Target: DNA binding HTH domain-containing protein, MKVQLENLVLHMYKTGIGYSEAVREFEKGFILTVLQGQKGNQVRAAQDLGMHRNTLRRMIHCLQIDIQPIRAVARRRPPQHALLDSPKKTERAL
Starting binder: SREERNLRKFLRDFRVDLRQFRREARQIIRELRRTGDKREAFEALGFAMEEFMDGLRLDYKTYGPSERVFERGRRIFQRNVARTIRLIQ

Here is the predicted structure of the unmutated complex.
Amino acid sequence: MKVQLENLVLHMYKTGIGYSEAVREFEKGFILTVLQGQKGNQVRAAQDLGMHRNTLRRMIHCLQIDIQPIRAVARRRPPQHALLDSPKKTERAL
Amino acid sequence: SREERNLRKFLRDFRVDLRQFRREARQIIRELRRTGDKREAFEALGFAMEEFMDGLRLDYKTYGPSERVFERGRRIFQRNVARTIRLIQ
């Protein structure tokens, strides 16, 4: 972990990323990772981050993070099993 | 007093959370009107309800308002949920 982080920071420095931009990108990446792990639940994500959920909400706004795609991926989708019942119809048709 | 400060914090967080829930509910209804997908709308509502109740229970534990205050908050939330369910159905 420590060596990998040091290598990332060195790489960002060598590519000319400004300090404020680098901090913002790290914050965004970290917050996104925690939100994805909590399936977009901001209360649980804030607990994992060790901050109040109102603080997390402000950071999400400032970092322009869209929660809805994260929640949409996490939500159950109906399976397309209705089309898979076609083997039963095919078998009957024979 | 400490009790008064904690009650103010509970009510502040409740109001913020309820506003966020109402915003989410409006988005769920807009998406339902666009797609017609009631199953997705109920699933999204379930997610929003779980998130809200996680916050309310956490604040109850953290700030220690009376049981009566907590139950009043829960009833207000439940009315908002019922309204949203009627709009989905």
């Amino acid at each position: 972990m420590k060596v990998q982080l040091e290598n990332l920071v060195l790489h960002m420095y060598k590519t000319g990323i400004g300090y404020s931009e680098a901090v913002r990108e790290f914050e965004k990446g970290f917050i996104l990772t925690v939100l994805q792990g909590q399936k977009g639940n901001q209360v649980r994500a804030a607990q994992d981050l060790g901050m109040h959920r109102n603080t997390l909400r402000r950071m999400i706004h400032c970092l322009q993070i869209d929660i809805q795609p994260i929640r949409a991926v996490a939500r159950r989708r109906p399976p397309q099993h209705a089309l898979l019942d076609s083997p039963k119809k095919t078998e009957r048709a024979l | 007093s400490r009790e008064e400060r904690n009650l103010r914090k509970f009510l502040r967080d409740f109001r913020v959370d309820l506003r966020q829930f109402r915003r989410e509910a409006r988005q769920i209804i807009r998406e339902l009107r666009r797609t017609g997908d009631k199953r997705e709308a109920f699933e999204a509502l379930g997610f929003a309800m779980e998130e809200f109740m996680d916050g309310l229970r956490l604040d109850y534990k953290t700030y220690g308002p009376s049981e009566r205050v907590f139950e009043r908050g829960r009833r207000i939330f439940q009315r908002n949920v019922a309204r949203t369910i009627r709009l989905i159905q």

Every structure and every change in binding described here comes from a structure prediction model's confidence in the interface; nothing was measured in the lab.

### Design 1: K61→R

K61 lies on the binder's helix 2 and makes no steady contact with the target. The mutation keeps the positive charge but changes the shape of the side chain.

Relative to the parent, which here is the starting binder, K61→R is predicted to leave complex formation with the target unaffected. The pose shifts, and R61 only grazes the target's Q47. A like-for-like charge swap at the margin of the interface probably has little to act on. The parent stays as it was.

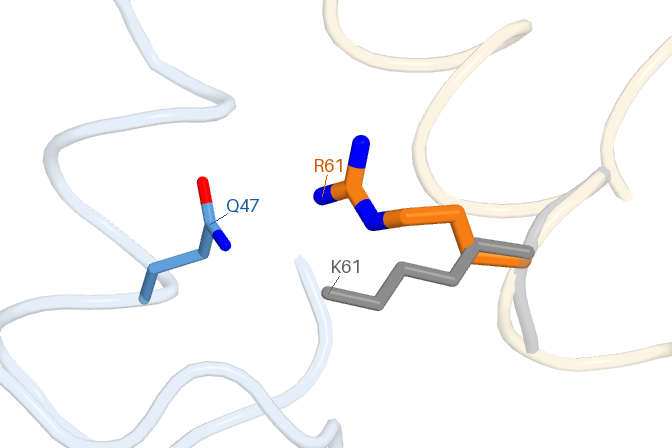
Close-up of K61→R near the target's Q47, with the old side chain in gray, the new one in orange and the target's residues in blue. These views use one predicted model apiece and draw its polar contacts as dashes; only those that persist from model to model count as bonds in the text.

### Design 2: D13→E

D13, on helix 1, hydrogen-bonds to the target's H52 and N54. Glutamate carries the same charge on a side chain one carbon longer.

With D13→E, binding of the binder to the target is expected to decrease relative to the parent. E13 keeps both hydrogen bonds and adds a salt bridge with the target's R53, while the pose shifts. The contacts alone would suggest a gain, so they do not explain the result. D13 is retained.

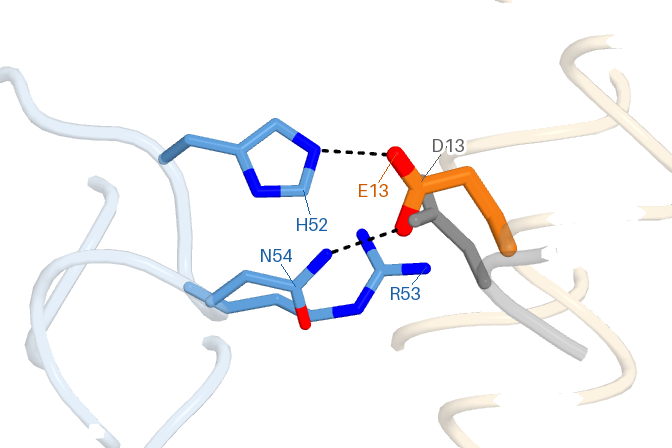
Close-up of D13→E with the target's H52, R53 and N54.

### Design 3: E43→H + L58→D

Both residues are on helix 2. E43 packs against the target's R76, and L58 packs against the target's Q47. The first mutation removes an acid; the second replaces a nonpolar side chain with a charged one.

There is reason to expect that the pair makes binding to the target much weaker. The model does not settle on a placement for this variant, so no new contacts can be described. Losing an acid beside arginine and a nonpolar side chain at position 58 may both hurt, but this design cannot separate them. Neither mutation is kept.

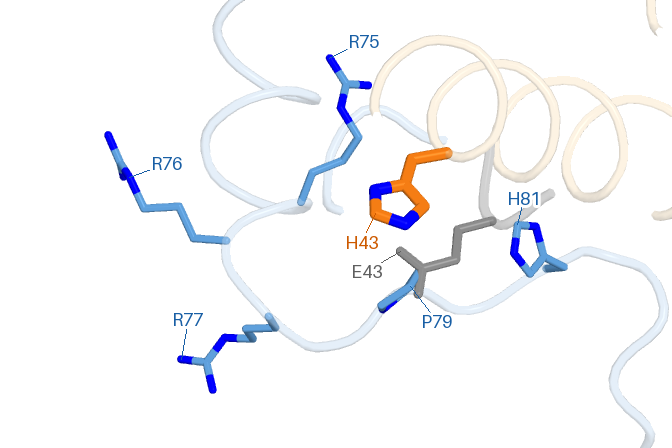
Close-up of E43→H with the target's R75, R76, R77, P79 and H81.

### Design 4: A44→D

A44, on helix 2, packs its small side chain against the target's R75. Aspartate brings a negative charge to the same spot.

Relative to the parent, A44→D is predicted to leave complex formation with the target unaffected. D44 forms a salt bridge with R75, and the pose shifts. R75 already pairs with the binder's E40, which may be why a second acid adds little. The parent keeps A44.

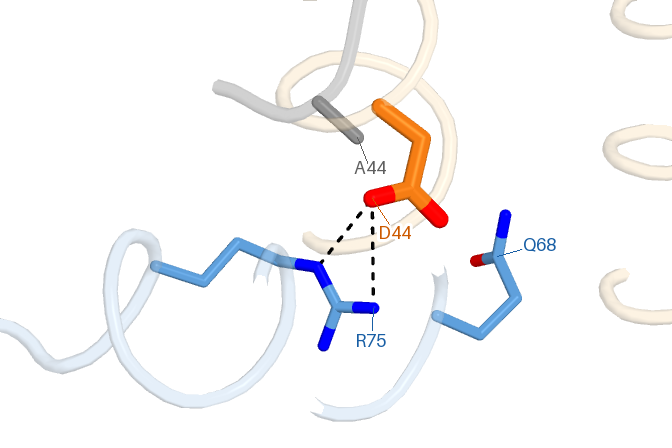
Close-up of A44→D with the target's Q68 and R75.

### Design 5: L58→R

This design changes L58 alone. In the parent, its nonpolar side chain packs against the target's Q47, and arginine puts a long, positively charged one in its place.

With L58→R, binding of the binder to the target is expected to decrease greatly relative to the parent. No reliable pose emerges, so the new side chain's contacts are unknown. Position 58 has now been given a charge of either sign, and both designs fare badly in the predictions, which suggests that it needs a nonpolar side chain. L58 stays.

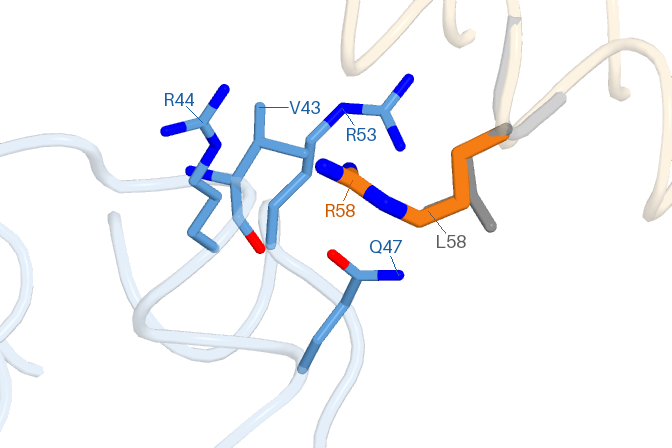
Close-up of L58→R, laid onto the earlier design's pose, with the target's V43, R44, Q47 and R53.

### Design 6: Q20→D + R39→Y

Q20, on helix 1, packs against the target's R57. R39, on helix 2, has no steady contact with the target. The mutations place an acid at the first position and an aromatic ring at the second.

There is reason to expect that the pair makes binding to the target much weaker. The predicted complex is too uncertain to show what D20 or Y39 touches. An acid facing R57 looks reasonable on charge alone, so the cause remains open, and neither mutation can be singled out. The parent is unchanged.

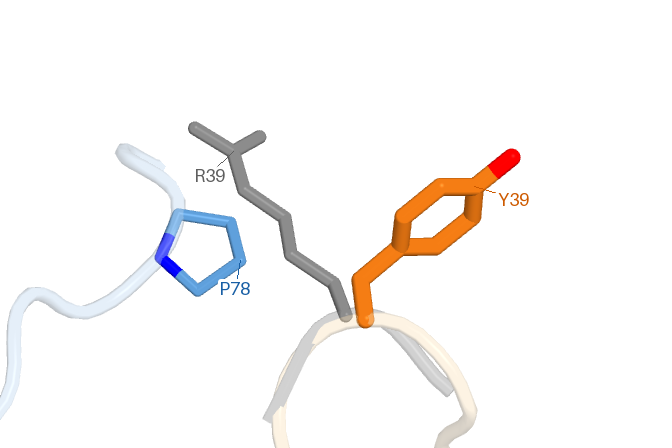
Close-up of R39→Y, laid onto the earlier design's pose, with the target's P78.

### Design 7: D59→N

D59, on helix 2, forms a salt bridge with the target's R53. Asparagine is nearly the same size but has no charge.

Relative to the parent, D59→N is predicted to disfavor complex formation with the target. N59 still hydrogen-bonds to R53, and the binder's D17 now packs against that arginine too. The likely reason is the lost negative charge, since a neutral partner usually holds arginine less strongly. D59 remains in the parent.

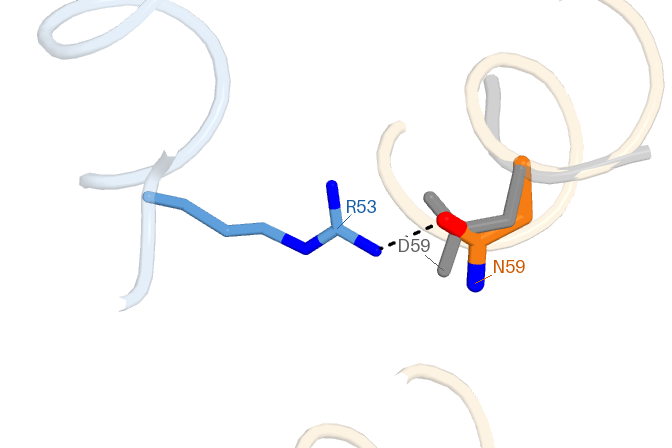
Close-up of D59→N with the target's R53.

### Design 8: Q20→F

Position 20 changes again, this time alone. Q20 packs against the target's R57, and phenylalanine offers a larger, aromatic side chain there.

With Q20→F, binding of the binder to the target is expected to increase relative to the parent. F20 packs against the same R57. An aromatic ring can stack well on arginine's flat, charged end group, which probably accounts for the gain. F20 is carried forward, and this design becomes the parent.

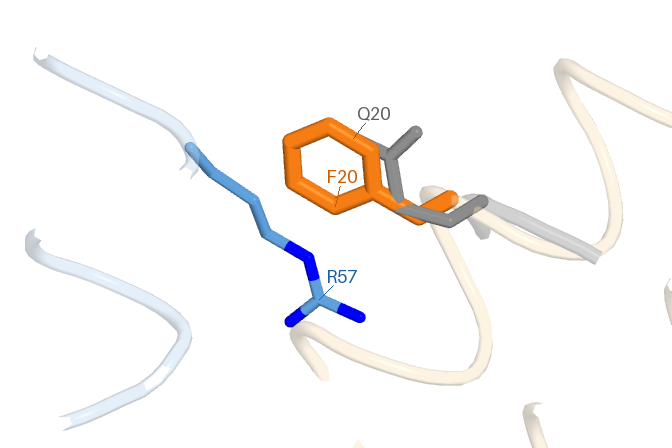
Close-up of Q20→F with the target's R57.

### Design 9: D17→E

D17, on helix 1, forms salt bridges with the target's R53 and R57. Glutamate keeps the charge and lengthens the side chain.

There is reason to expect that D17→E makes binding to the target much weaker. E17 retains both salt bridges and packs against R53, but D13 loses its hydrogen bonds to the target's H52 and N54. F47 also trades its contact with K39 for contacts with A74 and R75. The extra length may disturb the neighboring contacts, costing more than E17 itself provides. D17 is kept.

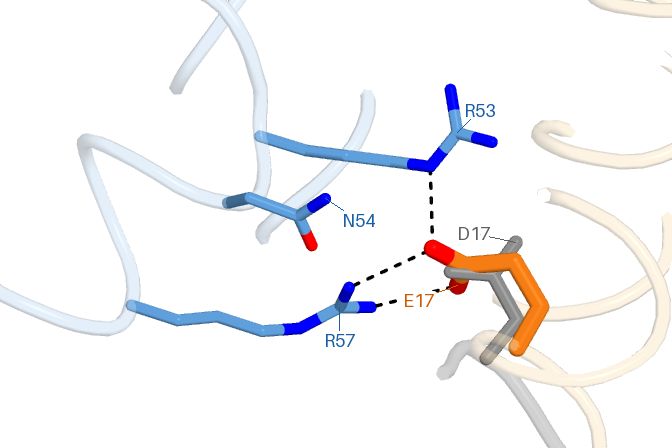
Close-up of D17→E with the target's R53, N54 and R57.

### Design 10: Q27→R

Q27, on helix 1, packs against the target's Q68. Arginine is longer and positively charged.

Relative to the parent, Q27→R is predicted to favor complex formation with the target. R27 still packs against Q68 and now hydrogen-bonds to it, as the pose shifts. It also sits close to the target's R75, a like charge that would normally be unwelcome. The new hydrogen bond probably outweighs that repulsion. R27 joins F20 in the new parent.

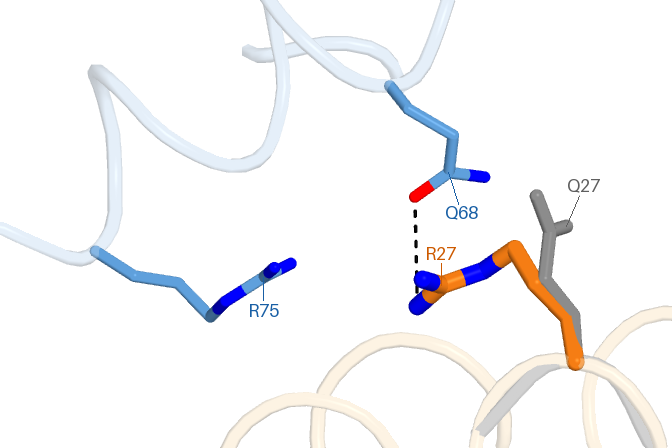
Close-up of Q27→R with the target's Q68 and R75.

### Design 11: E40→D + F47→Q

Both positions are on helix 2. E40 forms a salt bridge with the target's R75, while F47 packs against the target's K39, G40, N41 and R71. The first mutation shortens an acid; the second replaces an aromatic ring with a polar side chain.

With the two mutations together, binding of the binder to the target is expected to increase relative to the parent. D40 keeps the salt bridge. Q47 gives up K39, G40 and N41, but packs against R71 and R75 and hydrogen-bonds to R75 and to the backbone of R71. The pose shifts, bringing E43 against R75 and E51 against V43. A polar side chain may suit this arginine-rich patch, though the gain belongs to the pair. Both mutations enter the parent.

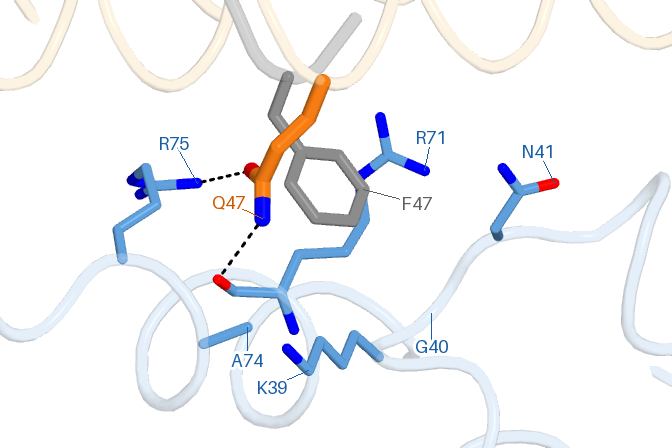
Close-up of F47→Q with the target's K39, G40, N41, R71, A74 and R75.

### Design 12: D13→Q + E51→F

D13 hydrogen-bonds to the target's H52 and N54. E51, on helix 2, packs against the target's N41 and V43, hydrogen-bonds to the backbone of Q42 and forms a salt bridge with R71. Both mutations remove a negative charge.

There is reason to expect that the pair makes binding to the target much weaker. Q13 keeps the hydrogen bond to N54 and packs against R53, but the one to H52 is gone. F51 packs against Q42, V43, R53 and R57, and the binder's G55 gains a backbone hydrogen bond to R53. The loss of two acids, and of the R71 salt bridge, is a plausible cause, with the share of each unknown. The parent keeps D13 and E51.

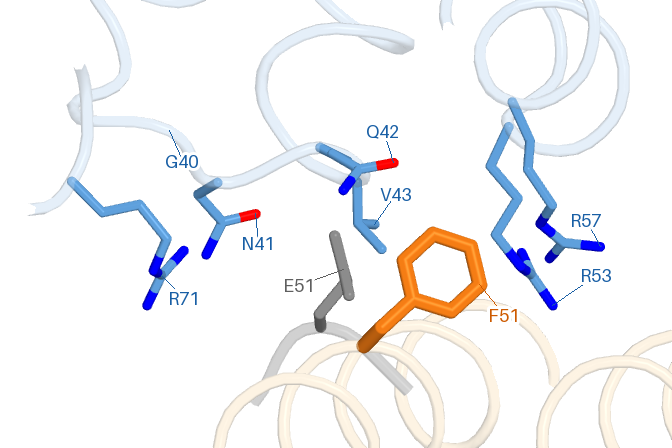
Close-up of E51→F with the target's G40, N41, Q42, V43, R53, R57 and R71.

### Design 13: D54→R + G55→L

These neighbors are on helix 2. D54 hydrogen-bonds to the target's N41, packs against V43 and R44, and forms a salt bridge with R44. G55 lightly touches V43 and R53. The mutations reverse a charge and add bulk beside it.

Relative to the parent, the pair is predicted to strongly disfavor complex formation with the target. The model gives no dependable placement, so the new contacts cannot be read. An arginine facing R44 would bring like charges together, and leucine may crowd a tight spot; the two effects are not separated. Neither mutation is adopted.

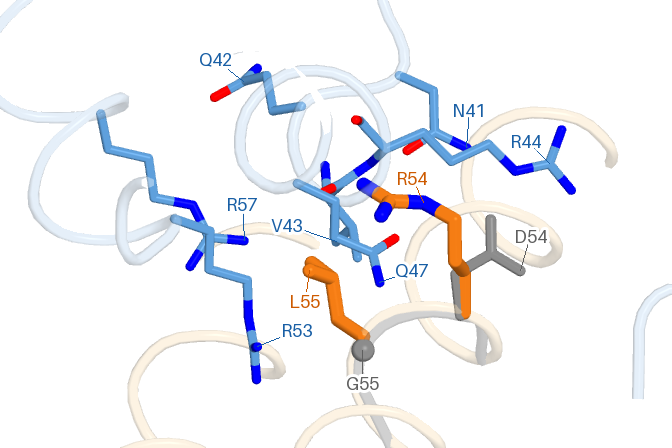
Close-up of D54→R and G55→L, laid onto the earlier design's pose, with the target's N41, Q42, V43, R44, Q47, R53 and R57.

### Design 14: R39→M

R39 has no steady contact with the target. Methionine removes its positive charge and leaves a flexible, nonpolar side chain.

With R39→M, binding of the binder to the target is expected to stay level with the parent. M39 makes only slight contact with the target's R77. With so little contact before or after, the position probably lies at the edge of the interface. R39 stays.

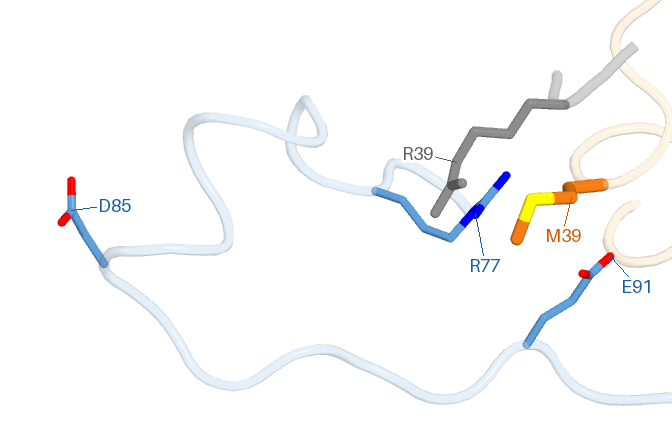
Close-up of R39→M with the target's R77, D85 and E91.

### Design 15: D17→W + Q78→I

D17 forms salt bridges with the target's R53 and R57. Q78, on helix 3, has no steady contact with the target. The mutations put a large aromatic side chain at the first position and a nonpolar one at the second.

There is reason to expect that the pair makes binding to the target much weaker. The variant yields no trustworthy pose and so no contacts to compare. Losing the acid between two arginines is the likelier cause, although Q78→I was not tested separately. The parent is retained.

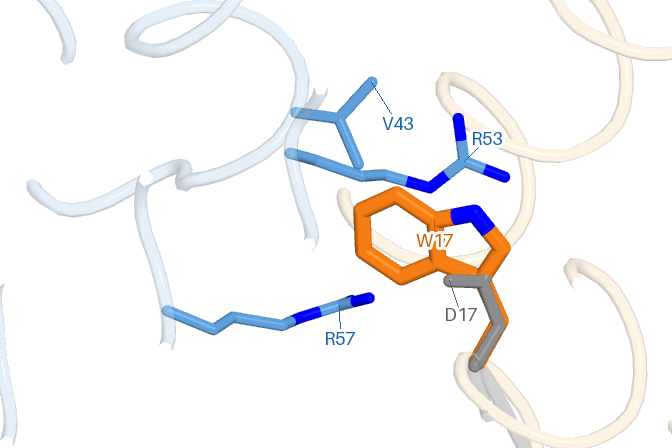
Close-up of D17→W, laid onto the earlier design's pose, with the target's V43, R53 and R57.

### Design 16: Q47→I

Q47 packs against the target's R71 and R75, and hydrogen-bonds to R75 and to the backbone of R71. Isoleucine cannot form side-chain hydrogen bonds.

Relative to the parent, Q47→I is predicted to leave complex formation with the target unaffected. I47 still packs against R71 and R75. That packing may be enough at this position, with the hydrogen bonds adding little. Q47 remains.

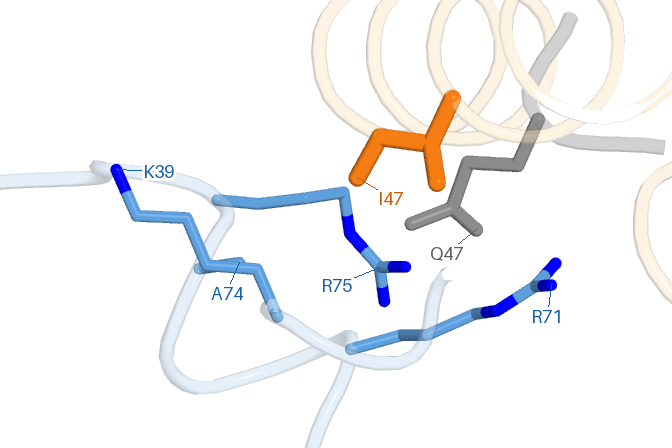
Close-up of Q47→I with the target's K39, R71, A74 and R75.

### Design 17: V16→I

V16, on helix 1, lightly touches the target's N54 and R57. Isoleucine is also nonpolar and slightly larger.

With V16→I, binding of the binder to the target is expected to stay level with the parent. I16 packs more firmly against N54. The added contact is small and nonpolar against a polar residue, which may be why it brings no gain. V16 is kept.

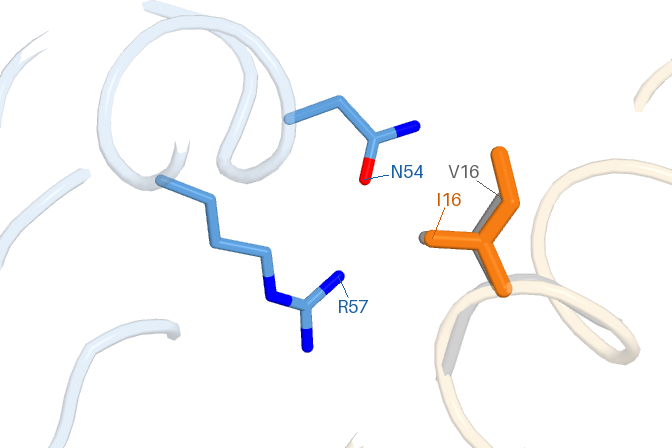
Close-up of V16→I with the target's N54 and R57.

### The final design

The best design overall is the parent left after design 11, carrying Q20→F, Q27→R, E40→D and F47→Q. It is predicted to bind far better than the starting binder.

Final binder: SREERNLRKFLRDFRVDLRFFRREARRIIRELRRTGDKRDAFEALGQAMEEFMDGLRLDYKTYGPSERVFERGRRIFQRNVARTIRLIQ

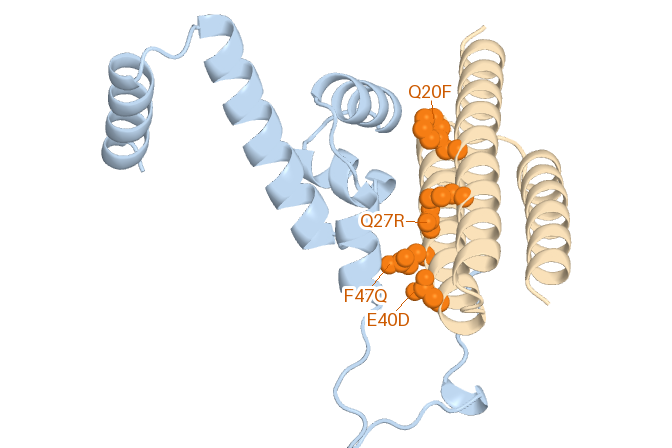
The whole final complex, with the target in pale blue, the binder in pale orange and the side chains that differ from the start shown as orange spheres.

### What this target wants from a binder

The target presents many arginines, and the predictions favor meeting them with well-placed acids. On helix 1, D17 faces R53 and R57, and D13 holds H52 and N54. Lengthening either to glutamate is predicted to hurt, so size matters as well as charge. On helix 2, D59 should keep its charge for R53. E51 and D54 serve R71 and R44, but they were replaced only alongside other mutations, so the case for them is less certain. E50 also pairs with R44 and was never varied.

Position 20 favors an aromatic side chain against R57, and position 27 favors arginine beside Q68. Position 58 needs a nonpolar side chain such as leucine. Position 40 accepts aspartate opposite R75, though only in combination with F47→Q. Position 47 tolerates glutamine or isoleucine against R71 and R75.

Changes at 16, 39, 44 and 61 can be neutral, so they offer little predicted gain. The predictions advise against charge at 58, and against giving up or lengthening the acid at 17. They also show that an added salt bridge is no guarantee of better binding: D13→E and A44→D each gain one without any predicted benefit.